The target, a YlbF family regulator from Pseudobacteroides: MDIIDKAKELGNMLKESQQMANLKKAEETLMQDDKGKGFLNDLYMLQQEMSDAMSETTDKSVIEDINNRYSLKQNEVLSYEVTRSYFEAKGNFDKLMKQINDVIMYSLTGQEPCSDDNCSSCGCGCDH

The starting design, an 83-residue minibinder: SQEDRNVRAFLHGSPNQEEVLEKKTAVGRELARKIAELPPDSPEAIEAREILAIIINMMEGIIRLQGASPEHKEALAEFKAAQ

Computed backbone of the complex, before any changes:
């Protein structure tokens, strides 16, 4: 069995994980929910507006207005059950992916993983 | 629908998120240079700090929901230190 075969096995186990199942269910629920979709579409449009504004100028009042509207909409996303549940499920899946990556990096370097919060302050990684 | 496409792009890491962070990083570096070069009490330095604080907040918001590359996270730490 070669290294590609092992990677395929890991991918299949990820597909069957509870974290993947939860994330897929949360996404399906979100895509059926008009209110949740509206909130995320608003965030998407605000990101486009941010990108356009930053290409033109750094007028403080413009940048501040866009940031305030983004923050308010983000709070709606995090307060609404359907959208909040998606990002909670995504966070849980991301934690699983981090655990897998940490195991792989430990096997490559011999260094035990640090908390992700402090990775740069711990000096983790190959030589840096 | 267009809304569905927009929502899926947001959830699955659209190229726009990376572009927005890259543009903010570029602007943030210019502001950090101004802060380092100008007299701290000058109106230009004060405004640069105010705008940089807004840039920091925007980057934090994007990273909270969508994540970011190590490069963009490092830039964010650089900007906070320049405050």
């Amino acid at each position: 069995m070669d290294i590609i075969d092992k990677a395929k096995e890991l991918g299949n186990m990820l597909k069957e994980s509870q974290q993947m199942a939860n994330l897929k269910k949360a996404e399906e629920t979100l895509m059926q929910d008009d209110k949740g979709k509206g909130f995320l579409n608003d965030l998407y449009m605000l990101q486009q507006e941010m990108s356009d504004a930053m290409s033109e100028t750094t007028d403080k009042s413009v940048i501040e207005d866009i940031n305030n509207r983004y923050s308010l909409k983000q709070n709606e996303v995090l307060s609404y059950e359907v959208t909040r549940s998606y990002f909670e499920a995504k966070g849980n899946f991301d934690k699983l992916m981090k655990q897998i990556n940490d195991v792989i990096m430990y096997s490559l370097t011999g260094q035990e993983p640090c908390s992700d919060d402090n990775c740069s302050s711990c000096g983790c990684g190959c030589d840096h | 629908s267009q809304e569905d496409r927009n929502v899926r792009a947001f959830l699955h890491g659209s190229p726009n998120q990376e572009e927005v962070l890259e543009k903010k990083t570029a602007v943030g570096r210019e502001l950090a240079r101004k802060i380092a070069e100008l007299p701290p009490d000058s109106p230009e330095a004060i405004e640069a700090r105010e705008i940089l604080a807004i840039i920091i907040n925007m980057m934090e918001g994007i990273i909270r929901l969508q994540g970011a590359s190590p490069e963009h996270k490092e830039a964010l730490a650089e900007f906070k230190a320049a405050q």

The site lay along the target's helices. Binder helix 1 covered a largely hydrophobic patch around target L40, L43, Y44 and F87, helix 2 crossed target Q48, S51 and M54, and helix 3 ran from target K60 to Q74. All structures and binding outcomes here were computed, not measured.

Engineered into the starting design, I54V+M58K+I62V was predicted to loosen binding greatly. In helix 3, M58 had rested against target M50, I63 and N67, whereas lysine met only Y70, and the shorter V54 no longer reached target E64. A charge in that mostly greasy spot was probably costly. The starting sequence remained the working design, the best so far and the base for the next step.

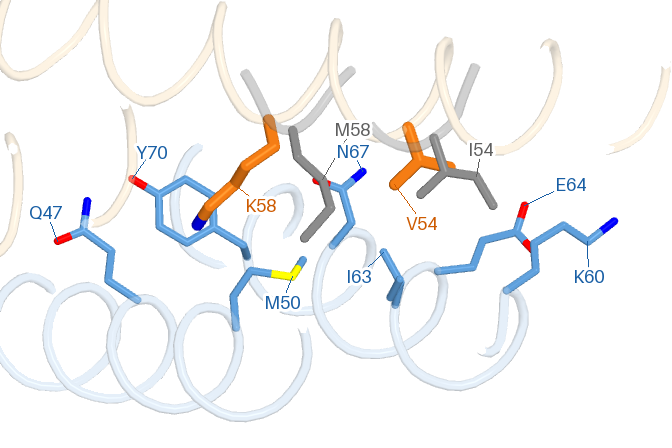
I54V and M58K near target M50, I63, N67 and Y70, with old side chains gray, new ones orange and target residues blue. The close-ups each come from a single predicted structure, whose polar contacts are dashed; a bond that most other predictions lack is treated as absent in the text.

Our model estimated that Q17M+N57D left binding about the same. M17 gained packing against target Q47, while D57 gave up a hydrogen bond to target N67. The effects may have cancelled or both been small, and neither swap was kept.

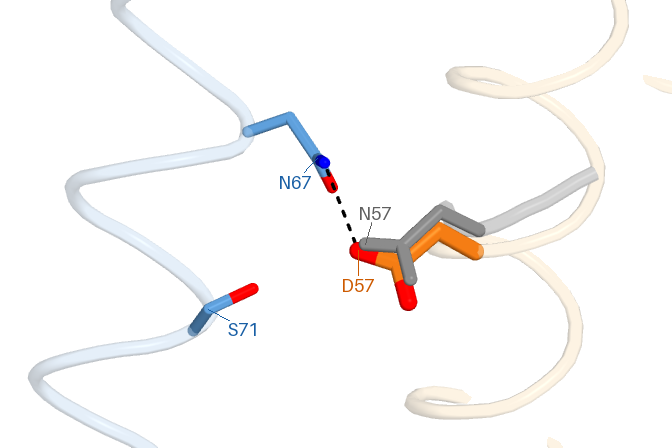
N57D beside target N67 and S71.

E3F+K23R+I54R weakened predicted binding. R54 traded packing on target I63 and N67 for a salt bridge to E64, and R23 lost hydrogen bonds to target S51 and S55. Binder E50 and I51 also left target K60, so the new bridge apparently repaid too little.

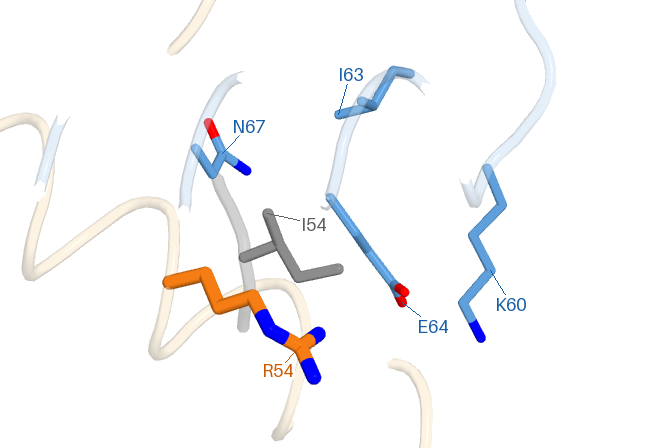
I54R among target K60, I63, E64 and N67.

The computed outcome of F10L+E50L+I54K was a large loss of binding. In helix 1, leucine fell short of target Q47 and F87, which the F10 ring had reached. L50 could not pair with target K60, although binder E47 took over, and K54 held only target E64. Packing thus thinned at both ends of the site.

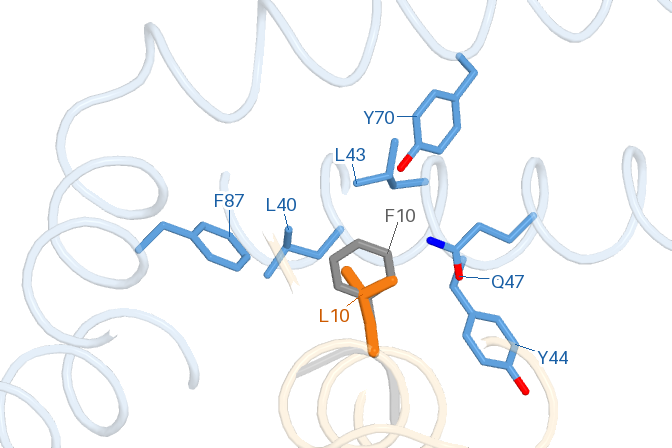
F10L among target L40, L43, Y44, Q47 and F87.

After R8K+L65V, the binder was expected to bind more loosely. K8 retained target E27 and M31, and V65, late in helix 3, retained target Q74 and F87. Beyond a lost hydrogen bond from binder K23 to target S51, the contacts offered little explanation.

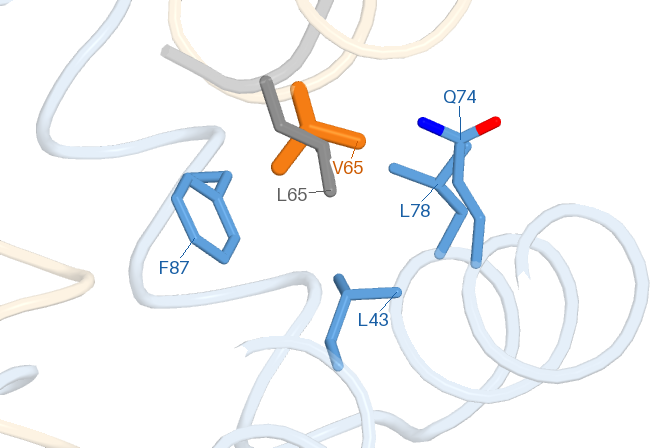
L65V near target Q74, L78 and F87.

When F10L+E19Q+L65V was introduced, modelled binding declined. L10 again missed target Q47 and F87, and V65 lost target Q74, while position 19 had hardly been involved. The smaller hydrophobic side chains probably filled the patch less well.

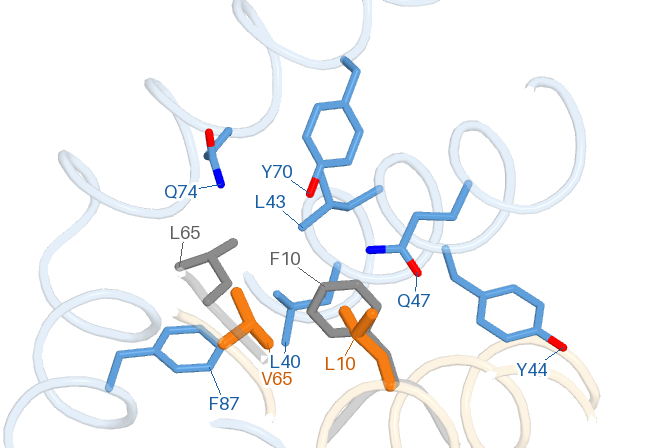
F10L and L65V with target L43, Y44, Q47, Q74 and F87.

Built into the working design, E19N+I62W+A68G tightened predicted binding. I62 had only grazed the target, but tryptophan lay against target Q47, and a backbone hydrogen bond linked it to target Y70. Binder Q17 engaged target Y44 and Q47, and binder L11 reached target F87, though both had also done so in the previous step. Since N19 and the loop residue G68 made no lasting contact, the larger ring was a plausible but unproven cause. All three swaps were carried forward.

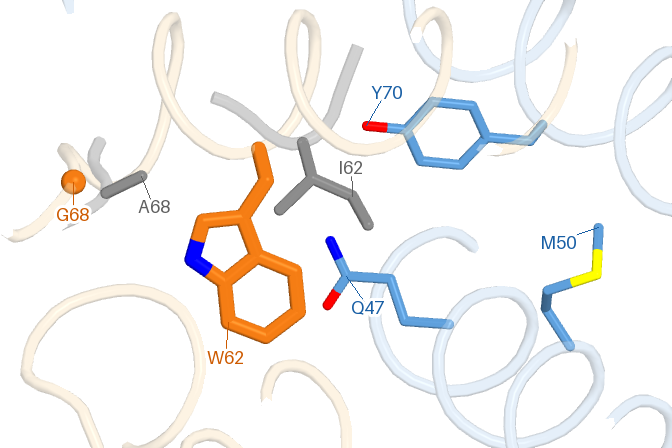
I62W and A68G, shown with target Q47, M50 and Y70.

The model estimated that N16Q+W62I+I63M diminished binding. Restoring isoleucine at 62 undid the hold on target Q47 and Y70, consistent with a useful tryptophan. However, Q16 also lost a hydrogen bond to target Q48, and M63 stayed off the interface.

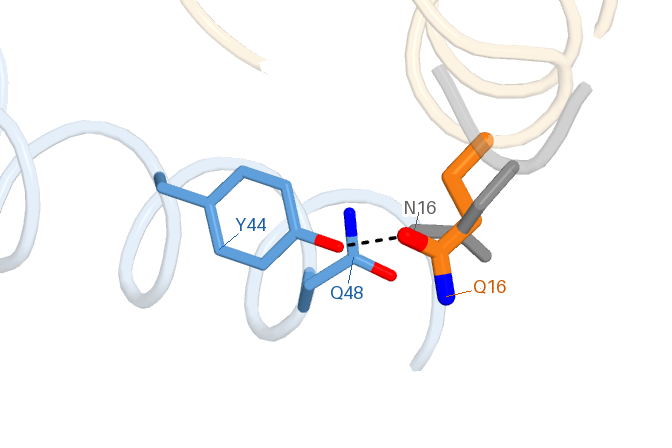
N16Q beside target Y44 and Q48.

Q2E+E50D+L65E was predicted to weaken binding sharply. E65 set a carboxylate against target F87 and lost target Q74, as did the backbone of binder G61. D50 kept its bridge to target K60 but sat near the like-charged target E64. Both charge burial and repulsion may have contributed.

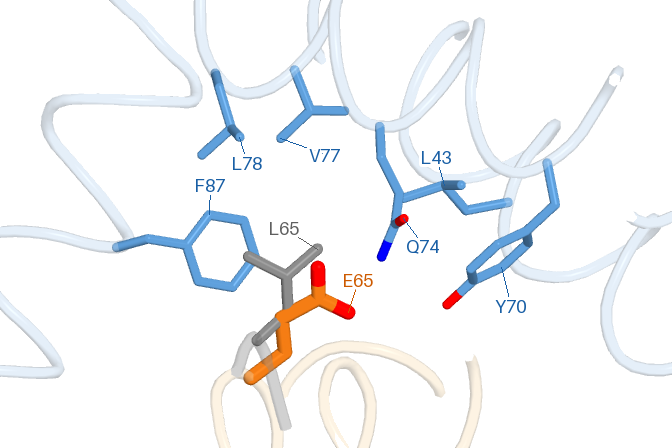
L65E among target L43, Q74, V77, L78 and F87.

The modelled result of F10N+L65M was a steep drop in binding. M65 added target V77 and L78, but the small, polar N10 lost target L43 and F87. Neither the methionine's reach nor a hydrogen bond from N10 to the target L40 backbone seemed to replace the ring.

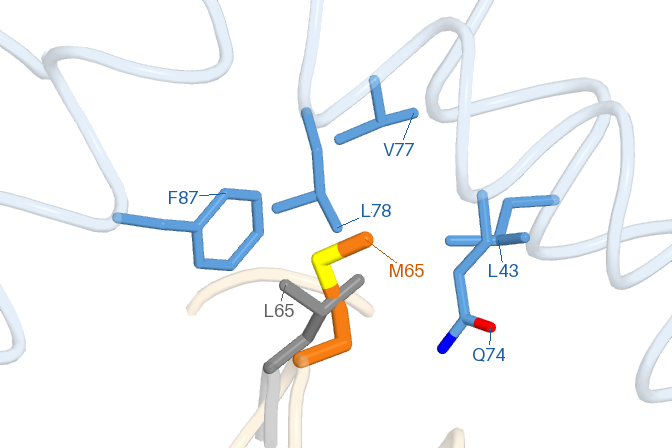
L65M with target Q74, V77, L78 and F87.

After F10D+G61R+L65Y, the binder was expected to bind far more loosely. D10 touched only target Y44, and Y65 exchanged target F87 for L78. R61 added hydrogen bonds to target S71 and Q74, which apparently could not offset the lost hydrophobic packing.

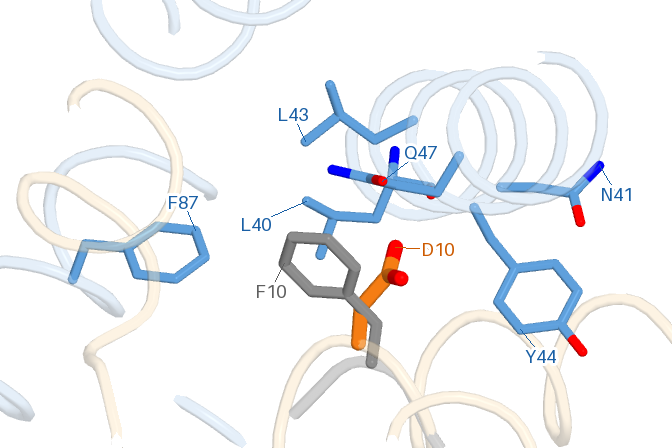
F10D among target L40, L43, Y44 and F87.

When N16Q+E47D entered the working design, predicted binding improved. In helix 3, E47 had merely brushed target K60, whereas the shorter aspartate formed a salt bridge with it. In helix 2, Q16 dropped the hydrogen bond to target Y44 but kept the one to Q48, which binder Q17 now bonded as well. Better charge pairing may have helped, but neither swap was tested alone. Both were kept.

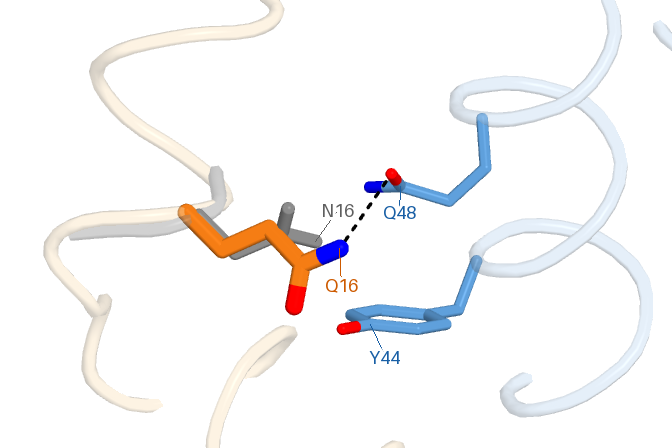
N16Q with target Y44 and Q48.

Engineered into this design, F10Y+L65I loosened computed binding greatly. Y10 lost target Q47 and F87, and I65 lost target Q74. An added hydroxyl and a shifted branch are modest changes, suggesting that this patch was particular about shape and polarity.

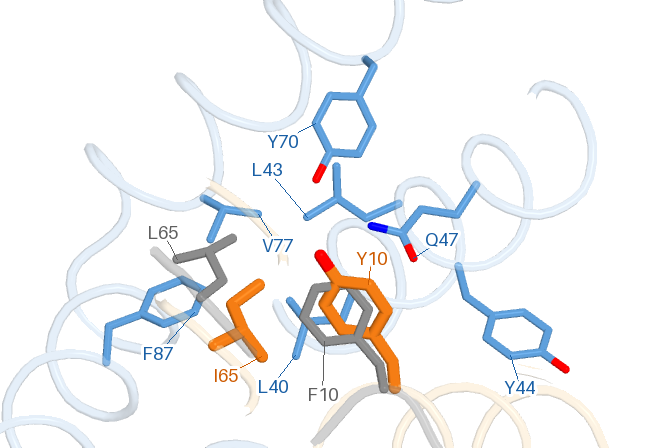
F10Y and L65I near target L40, L43, Y44, Q47 and F87.

Our model estimated that Q17Y+L65S+Q66N reduced binding. Both glutamines had formed hydrogen bonds with target Q47, and neither replacement did. The small S65 also lost target Q74, so polar and packing losses could not be separated.

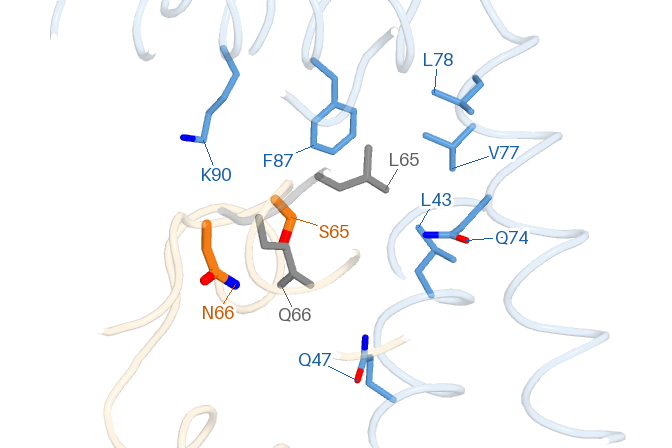
L65S and Q66N near target Q47, Q74, F87 and K90.

V7T+G61A+Q66L was predicted to weaken binding. T7 bonded to the backbone of target K37 but no longer pressed against target N41, and L66 forfeited the hydrogen bond to target Q47. New contact between A61 and target Y70 seemed insufficient compensation.

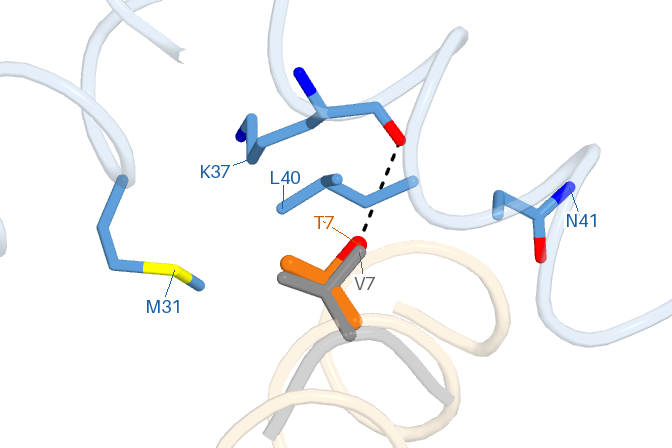
V7T among target M31, K37, L40 and N41.

The computed outcome of R64L+Q66G was a large loss of binding. R64 had bonded to target Q74 and leaned on target L78, which leucine only skimmed. G66 exchanged the bond to target Q47 for a backbone bond with target K90, and glycine may also have frayed the end of helix 3.

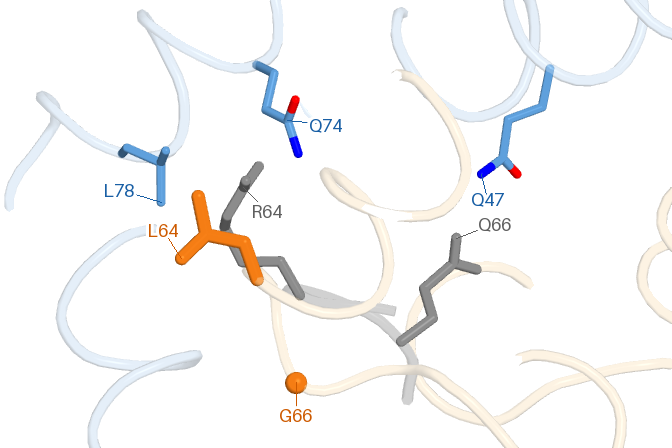
R64L and Q66G with target Q47, Q74 and L78.

After R8Y+L11F+I54A, looser binding was expected. Y8 stayed on target M31, but F11 lost target L40 and F87 while gaining M31, and A54 kept only target N67. One side chain was perhaps too bulky and the other too small.

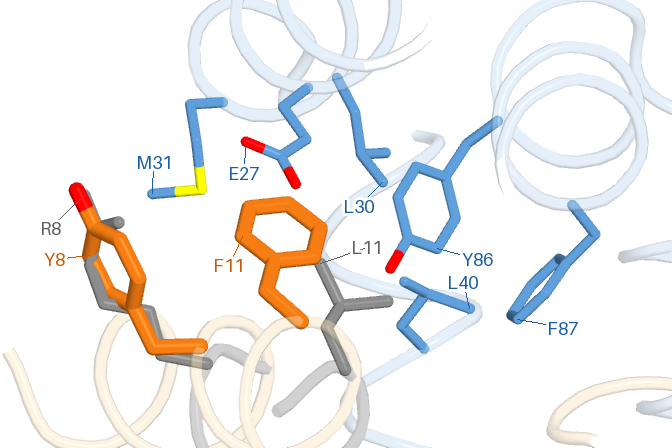
L11F and R8Y near target E27, L30, M31, L40 and Y86.

When L11W+K24S+Q66L was introduced, modelled binding fell steeply. W11 lost the leucine's packing with target L30, L40 and F87, again suggesting limited room. Position 24 remained marginal, while binder L66 and Q17 were both left without hydrogen bonds to target Q47.

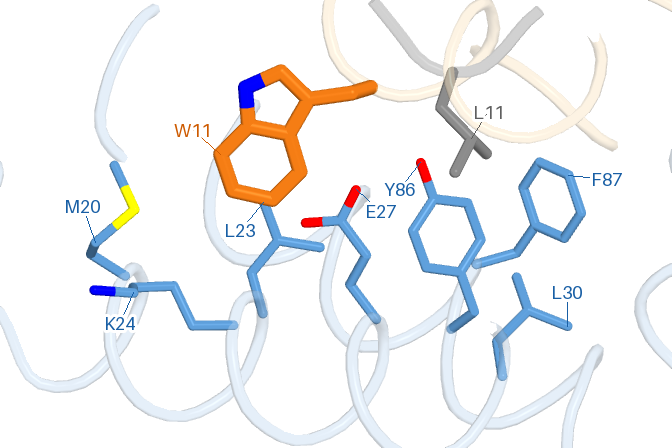
L11W near target E27, L30, Y86 and F87.

The best design carried E19N+I62W+A68G and N16Q+E47D. It had a confidently modelled interface and was predicted to bind far better than the start.

Its sequence: SQEDRNVRAFLHGSPQQENVLEKKTAVGRELARKIAELPPDSPEAIDAREILAIIINMMEGWIRLQGGSPEHKEALAEFKAAQ

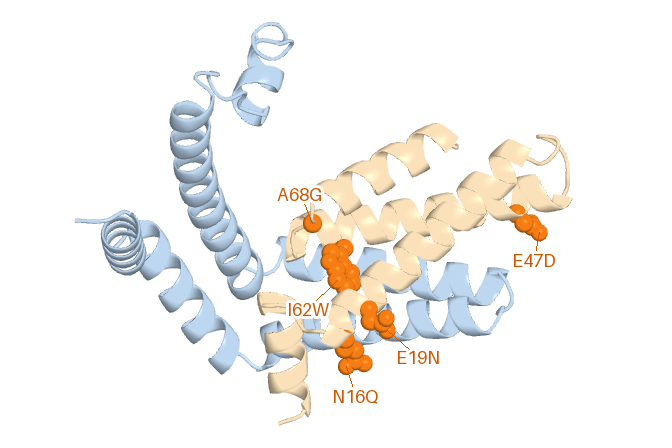
The whole final complex, with the target pale blue, the binder pale orange and side chains that differ from the start as orange spheres.

Because every step combined swaps, the lessons for single positions remained inferences. Above all, the predictions favored closely fitted hydrophobic side chains around target L40, L43 and F87: phenylalanine at binder position 10 and leucine at 11 and 65. Every design that replaced one of these fared worse, even with a similar residue. Along helix 3, they favored retaining the nonpolar I54 and M58, facing target I63 and M50, and placing tryptophan at 62 against target Q47.

Around that core, the predictions favored glutamines at binder 16, 17 and 66 to bond with target Q47 and Q48, arginine at 64 for target Q74, and binder D47 and E50 facing target K60. They disfavored charging or shrinking the binder's hydrophobic anchors, putting an aromatic ring at position 11, and giving up Q66. A new hydrogen bond or salt bridge seemed a poor trade whenever it came at the cost of core packing.